# Side-chain edits in a nanobody against a DUF2750 domain-containing protein

The surface that this nanobody covered on its target, a DUF2750 domain-containing protein from Bacillota, was largely helical. It combined isoleucine, leucine, methionine and tyrosine side chains with several acidic groups and a lysine.

Target sequence: MNKKEFEAVLKVSAEIRYEYFIKKIVDYEEIWGLYDNGWVTTIDENKRVLIPLWPKKEFAEYCARNEWKETIAKSIDLYEFIEEWIPEMKKDKQSTSIFWNNKDSVYRTADNLINDIMLELENY

Starting nanobody sequence: EVQLVESGGGLVQPGRSLTLSCAASGFPISKLRTGWYRQAPGKQRELVAAIFFRRIDYADSVKGRFTISRDNAKNSIYLQMNSLRPEDTALYYCAAFDYGLEEDYWGQGTQVTVSS

Structure prediction before any mutation:
Amino acid sequence: MNKKEFEAVLKVSAEIRYEYFIKKIVDYEEIWGLYDNGWVTTIDENKRVLIPLWPKKEFAEYCARNEWKETIAKSIDLYEFIEEWIPEMKKDKQSTSIFWNNKDSVYRTADNLINDIMLELENY
Amino acid sequence: EVQLVESGGGLVQPGRSLTLSCAASGFPISKLRTGWYRQAPGKQRELVAAIFFRRIDYADSVKGRFTISRDNAKNSIYLQMNSLRPEDTALYYCAAFDYGLEEDYWGQGTQVTVSS
Repeated sequence: MNKKEFEAVLKVSAEIRYEYFIKKIVDYEEIWGLYDNGWVTTIDENKRVLIPLWPKKEFAEYCARNEWKETIAKSIDLYEFIEEWIPEMKKDKQSTSIFWNNKDSVYRTADNLINDIMLELENY
Repeated sequence: EVQLVESGGGLVQPGRSLTLSCAASGFPISKLRTGWYRQAPGKQRELVAAIFFRRIDYADSVKGRFTISRDNAKNSIYLQMNSLRPEDTALYYCAAFDYGLEEDYWGQGTQVTVSS
């Protein structure tokens, strides 16, 4: 991805970044998280456990700073995510933080996320 | 009511071909992971082939010999089985999984017997 595109995507609203996320993970069939002896999770102001996820490696790497500086970006196969992660997240009552840009992100439950993924898959 | 109905099983000589069909009713298969599973006597049920949107998976033992296909207009999936071997003998099930609703559906199975 060229530098101009990277910078432009980071600056748009979280809702537009969410739409980008859905399109890209379905197009490329992969999702990115941060990893350090386990997948990174975070806790929001409402004490919800969230898994931060990104559409591409370089966006996850951009956020590997401060408390996440020792993490690496690691990919998840889209179908593994649908078939294994989503059910486990529902069982453990975990949700997601979509496309954190060091400022904001979109919160999505596992149910909301799988529904949006499935709808986008219908375009292919 | 969601239903899956298999057909096309039978007795066939080694090296020959057979086509299994599965007609679905009550839901569009285009939105589900659908496929074929088989169970031989005394063995666990195993994946043979599955299709989910653009993703197609095959068991290693059938790659290059079996082909799954889907016809959304007929709401059906097919398994073309070529170069059949005695070890392909099993009860073959059509199955569909809705990961959004966390539901699975199974047919009754159709017997394939490969024997001289």

All structures and outcomes here were computed, and none was tested experimentally. Each design was compared with its parent, the best design up to that point. Numbering runs sequentially along each chain and follows no antibody scheme.

## Arg55 to Met

In the binder's CDR2 loop, Arg55 formed a salt bridge with target Asp77 and lay against Tyr79. With methionine there, the design ranked far worse and could not be placed reliably on the target. Losing the positive charge was a likely cause.

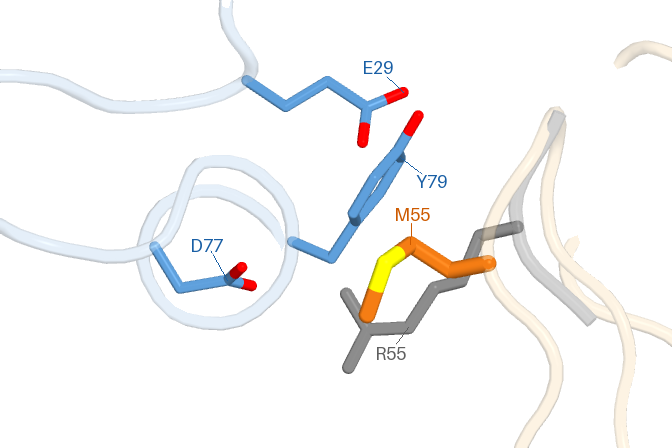
Arg55 to Met beside target Glu29, Asp77 and Tyr79, with the old side chain gray, the new one orange and target residues blue. These views use one predicted model apiece and draw its polar contacts as dashes; the discussion ignores those that don't recur across predictions.

## Phe53 to Trp

Phe53, also in CDR2, rested on the target helix bearing Met118, Leu121 and Glu122. Tryptophan was predicted to diminish binding greatly. No dependable complex emerged, perhaps because the larger indole ring did not fit.

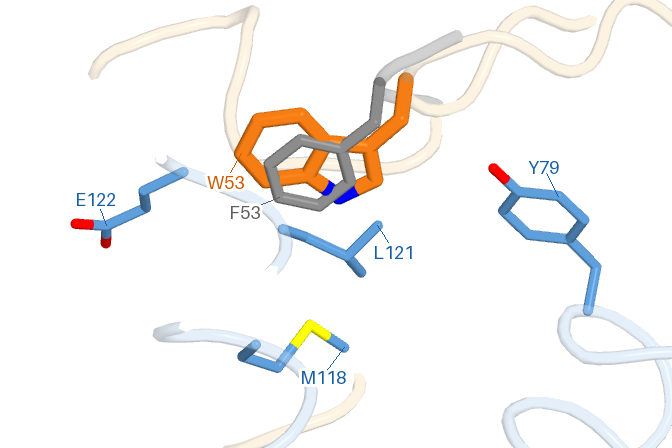
Phe53 to Trp, with target Tyr79, Met118, Leu121 and Glu122.

## Arg54 to Ile

Arg54 of CDR2 paired with target Glu29, hydrogen-bonded to the Val26 backbone and leaned on Tyr124. Predicted affinity was far lower with isoleucine. The binding geometry became uncertain, plausibly because a hydrocarbon side chain could supply neither polar interaction.

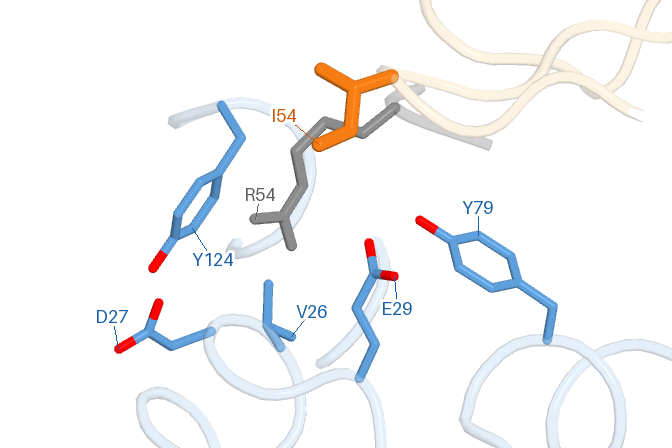
Arg54 to Ile, overlaid on the parent's pose near target Val26, Glu29 and Tyr124.

## Gly100 to Lys

Gly100, in the binder's CDR3, only grazed target Lys90. The lysine design ranked far better and became the parent. Lys100 made a backbone hydrogen bond to Lys90 and lay across target Ile114 and Met118. Its methylene chain probably covered nonpolar surface that glycine could not reach.

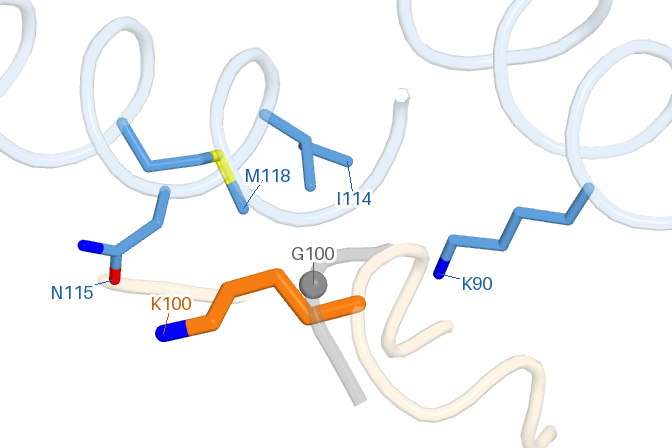
Gly100 to Lys among target Lys90, Ile114, Asn115 and Met118.

## Phe53 to Tyr

This edit added a hydroxyl to the binder ring that met target Met118, Leu121 and Glu122. The design ranked worse. Tyrosine kept the same neighbors, so the contacts did not explain the loss, although partly burying a hydroxyl may have been costly.

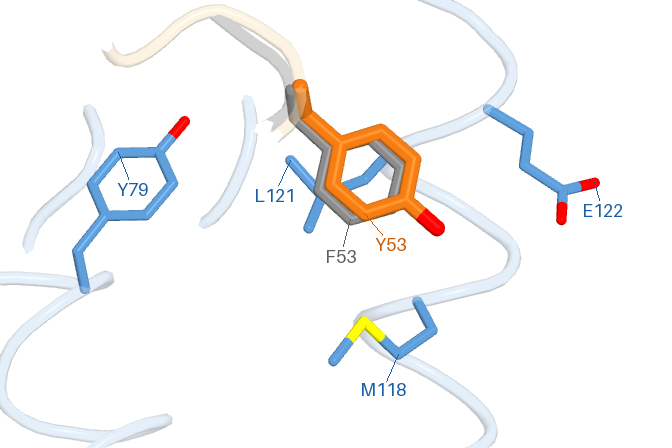
Phe53 to Tyr, with target Tyr79, Met118, Leu121 and Glu122.

## Arg55 to Tyr

Tyrosine replaced the binder arginine that engaged target Asp77 and Tyr79. This design was predicted to bind far more weakly. The ring still touched Tyr79, but the salt bridge to Asp77 was gone, suggesting that packing could not substitute for charge.

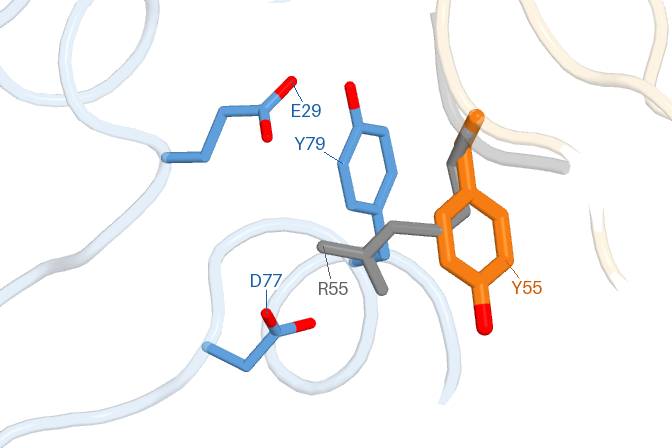
Arg55 to Tyr near target Glu29, Asp77 and Tyr79.

## Tyr99 to Lys

Tyr99 of CDR3 sat against Ile82 and Glu83 on a target helix. Lysine left the ranking essentially unchanged, and the parent was retained. The new side chain reached the same residues, its long aliphatic stem apparently standing in for the ring.

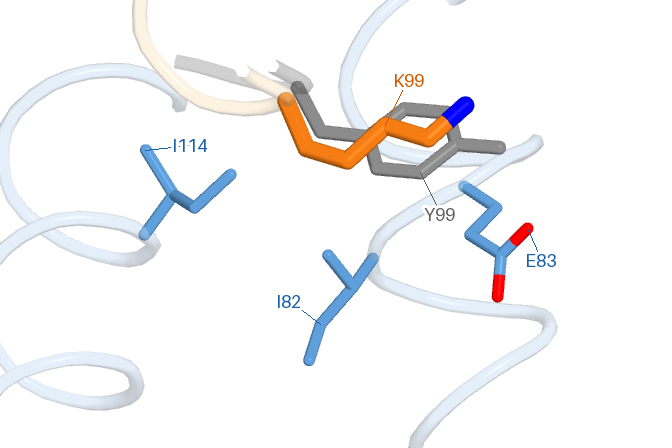
Tyr99 to Lys beside target Ile82, Glu83 and Ile114.

## Arg54 to Pro

Proline took the place of the CDR2 arginine spanning target Val26, Glu29 and Tyr124. The design ranked far worse, and its placement was unreliable. Proline lacked arginine's charge and hydrogen-bond donors, and its ring may also have strained the loop.

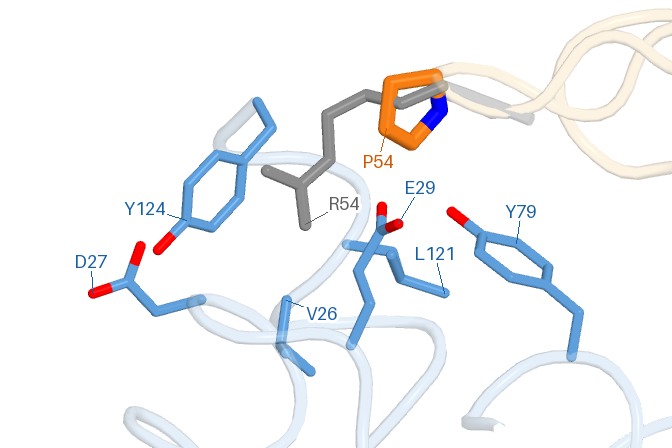
Arg54 to Pro, overlaid on the parent's pose near target Val26, Glu29 and Tyr124.

## Arg54 to Leu

The same binder arginine, with its links to target Val26, Glu29 and Tyr124, was changed to leucine. Predicted affinity fell sharply, and the complex was poorly defined. Because leucine has none of proline's backbone restrictions, the missing arginine interactions were the simpler explanation for both results.

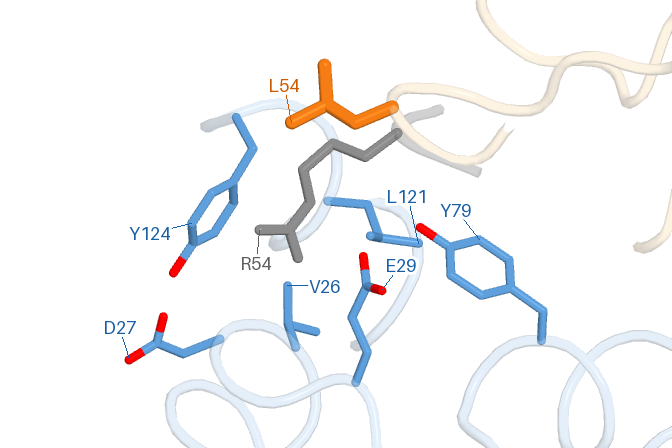
Arg54 to Leu, superimposed on the parent's pose beside target Val26, Glu29 and Tyr124.

## Arg54 to Ile alongside Lys100

Isoleucine again replaced the arginine that contacted target Val26, Glu29 and Tyr124, now in a binder carrying Lys100. It again ranked far worse, with no trustworthy binding mode. The gain in CDR3 apparently could not offset this loss in CDR2.

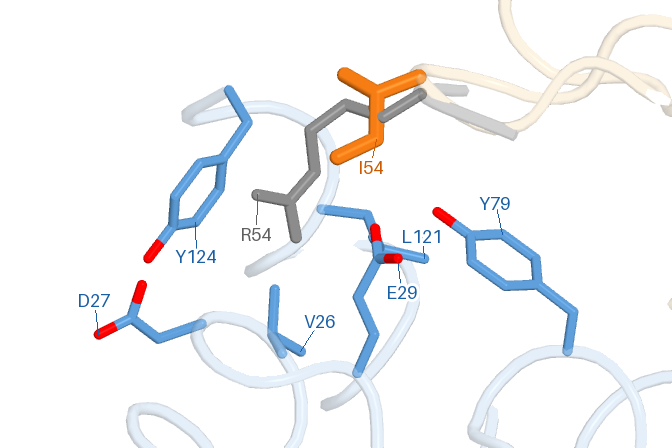
Arg54 to Ile, set onto the parent's pose with target Val26, Glu29 and Tyr124.

## Tyr99 to Asn

Binder Tyr99, which covered target Ile82 and Glu83, became asparagine. The edit was predicted to diminish binding. Asn99 merely brushed those residues and Lys90, while binder Lys100 lost its hydrogen bond to Lys90 and its packing against Met118. A short polar side chain probably seated the loop less well.

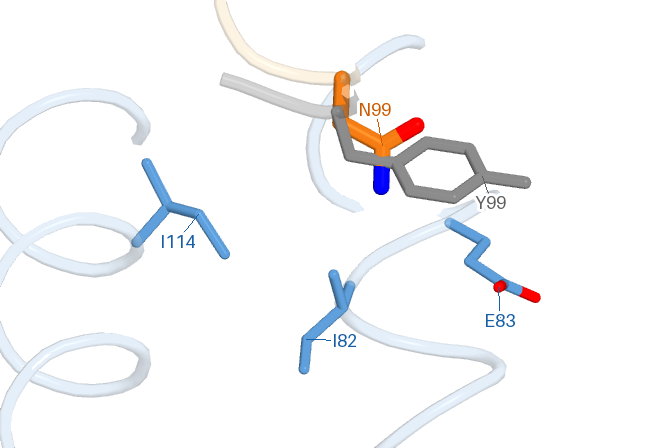
Tyr99 to Asn beside target Ile82, Glu83 and Ile114.

## Phe52 to Ile

In the parent, Phe52 of CDR2 nestled among target Tyr79, Ile82, Glu83 and Met118. Isoleucine gave a far lower predicted affinity and left the binder's position uncertain. Though also hydrophobic, the smaller, branched side chain presumably could not fill the space as the flat ring had.

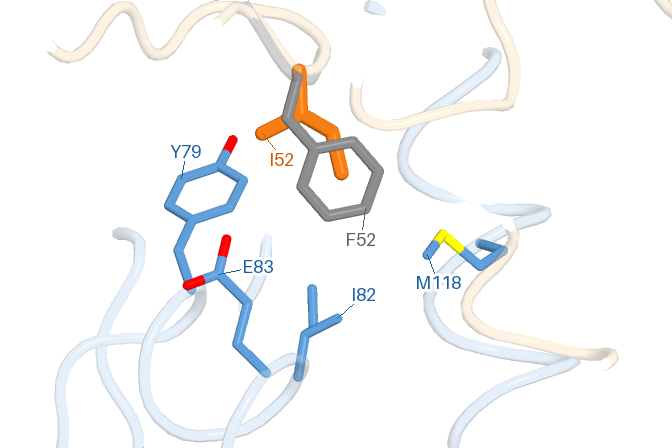
Phe52 to Ile among target Tyr79, Ile82, Glu83 and Met118.

## Glu102 to Asp

Glu102 of CDR3 formed a salt bridge with target Lys90. Shortening it to aspartate was predicted to boost binding, and the edit was carried forward. Asp102 kept the bridge and also packed against Lys90, to which binder Tyr99 gained a backbone hydrogen bond. This snugger fit seemingly outweighed a new approach of like charges, binder Asp57 and target Glu83.

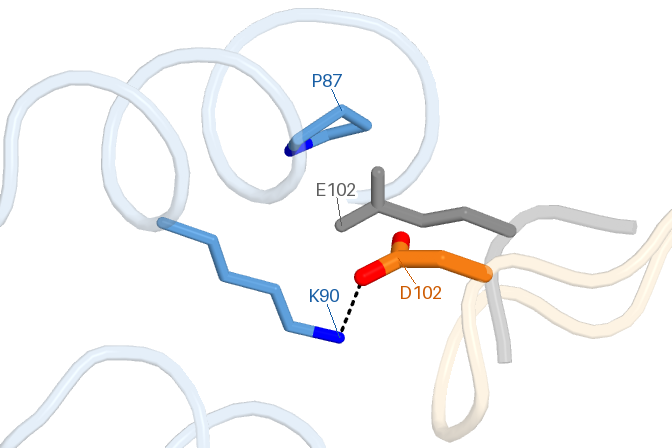
Glu102 to Asp, with target Pro87 and Lys90.

## Leu101 to Tyr

Leu101 of CDR3 made only glancing contact with target Lys90. The tyrosine design ranked about level with the parent and was not adopted. Tyr101 found no consistent partner, and binder Lys100 lost its packing against target Ile114 and Met118. The contacts did not explain why that loss cost so little.

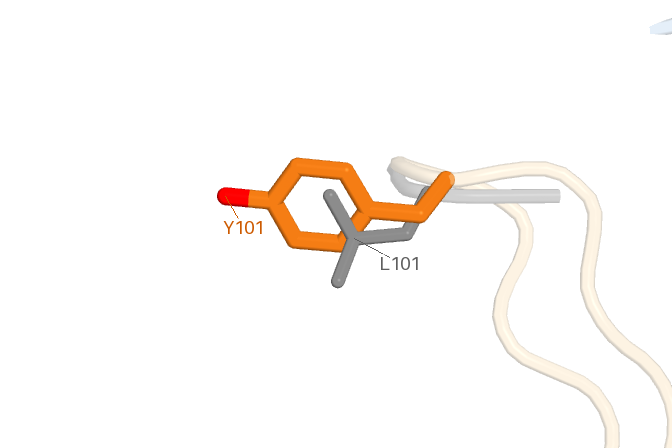
Leu101 to Tyr, with no target residue near enough to be drawn.

## Arg33 to Lys

In CDR1, Arg33 lay against target Glu83 and formed a salt bridge with it. The lysine design was predicted to bind more tightly and became the parent. Lys33 preserved both interactions, binder Phe52 regained contact with Glu83, and binder Arg54 added a backbone hydrogen bond to target Tyr79. Binder Asp57 also no longer sat close to Glu83. The slimmer cation may have let the neighboring loop settle better.

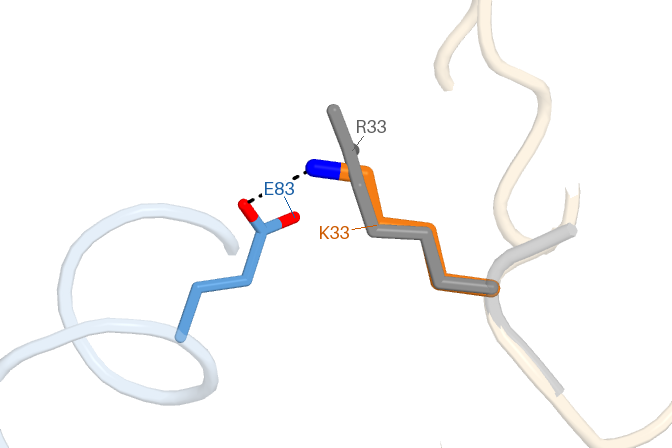
Arg33 to Lys facing target Glu83.

## Tyr99 to Asn alongside Lys33 and Asp102

Binder Tyr99 now combined its packing against target Ile82 and Glu83 with a backbone hydrogen bond to Lys90. Here asparagine ranked far worse. Of those contacts it kept only Ile82. Elsewhere, binder Arg54 lost its bond to target Tyr79, and binder Asp102 its packing against Lys90, suggesting that position 99 helped support the wider interface.

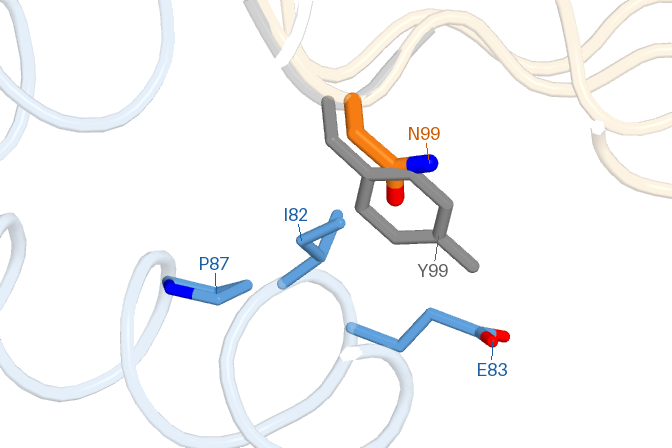
Tyr99 to Asn near target Ile82, Glu83 and Pro87.

## Tyr99 to Phe

This edit removed the hydroxyl from the binder tyrosine that contacted target Ile82, Glu83 and Lys90. Predicted affinity was about the same, and tyrosine stayed. Phenylalanine reproduced the packing and the backbone hydrogen bond, so the hydroxyl appeared dispensable.

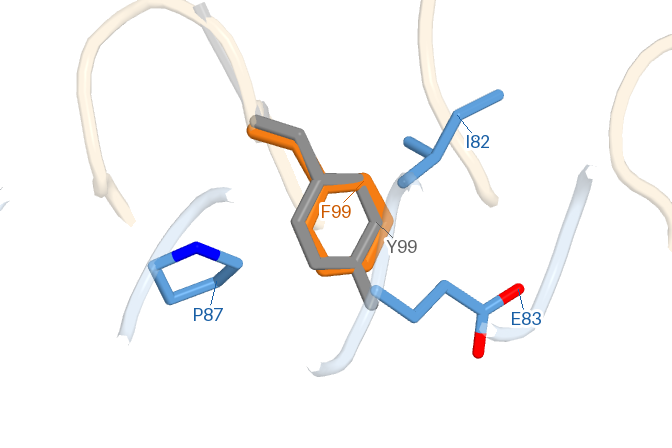
Tyr99 to Phe near target Ile82, Glu83 and Pro87.

## Arg55 to Tyr alongside Lys33 and Asp102

In this parent, binder Arg55 formed salt bridges with target Glu29 and Asp77 while resting on Tyr79. Exchanging it for tyrosine gave a design that ranked worse. Only the Tyr79 packing survived, and binder Arg54 lost its backbone hydrogen bond to that residue. Lost charge pairing was again the likely reason.

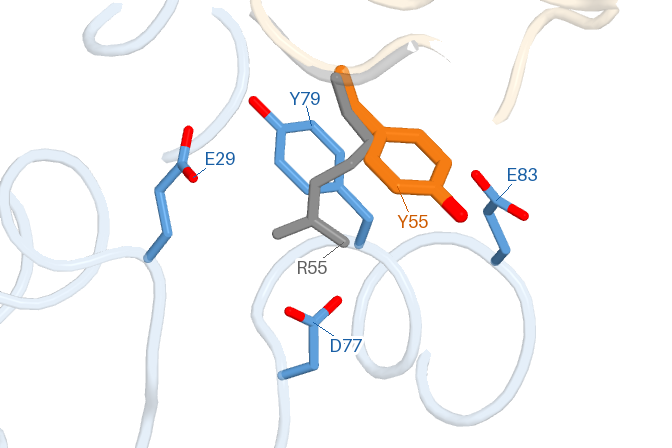
Arg55 to Tyr, with target Glu29, Asp77, Tyr79 and Glu83.

## The design with Lys33, Lys100 and Asp102

The best design overall combined Gly100 to Lys, Glu102 to Asp and Arg33 to Lys. It ranked far better than the start, and its interface was predicted with confidence.

Final nanobody sequence: EVQLVESGGGLVQPGRSLTLSCAASGFPISKLKTGWYRQAPGKQRELVAAIFFRRIDYADSVKGRFTISRDNAKNSIYLQMNSLRPEDTALYYCAAFDYKLDEDYWGQGTQVTVSS

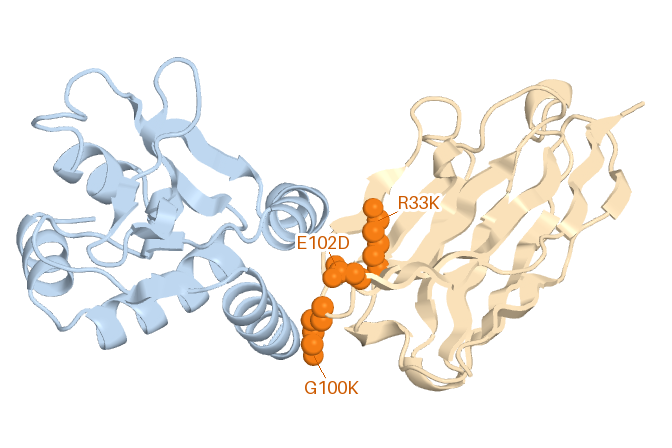
The final complex, with the target pale blue, the binder pale orange and side chains that differ from the start as orange spheres.

## What the predictions favored against this target

The binder's CDR2 appeared to carry much of the interface. The predictions favored phenylalanine at positions 52 and 53, against the target patch formed by Tyr79, Ile82, Met118 and Leu121. They favored arginine at 54 and 55, facing target Glu29 and Asp77, although no other cation was tried there.

In CDR1, lysine was preferred to arginine at 33, opposite target Glu83. Binder Lys31 paired with target Glu122 but was never varied.

In CDR3, position 99 seemed to need nonpolar reach toward target Ile82 and Glu83, which tyrosine, phenylalanine and lysine all supplied. Lysine far outranked glycine at 100, near target Ile114 and Met118, and aspartate outranked glutamate at 102, opposite target Lys90. Position 101 accepted either leucine or tyrosine.

By these predictions, the edits to avoid were uncharged replacements at binder positions 54 and 55, a smaller branched side chain at 52, a larger or more polar ring at 53, and a short polar residue at 99.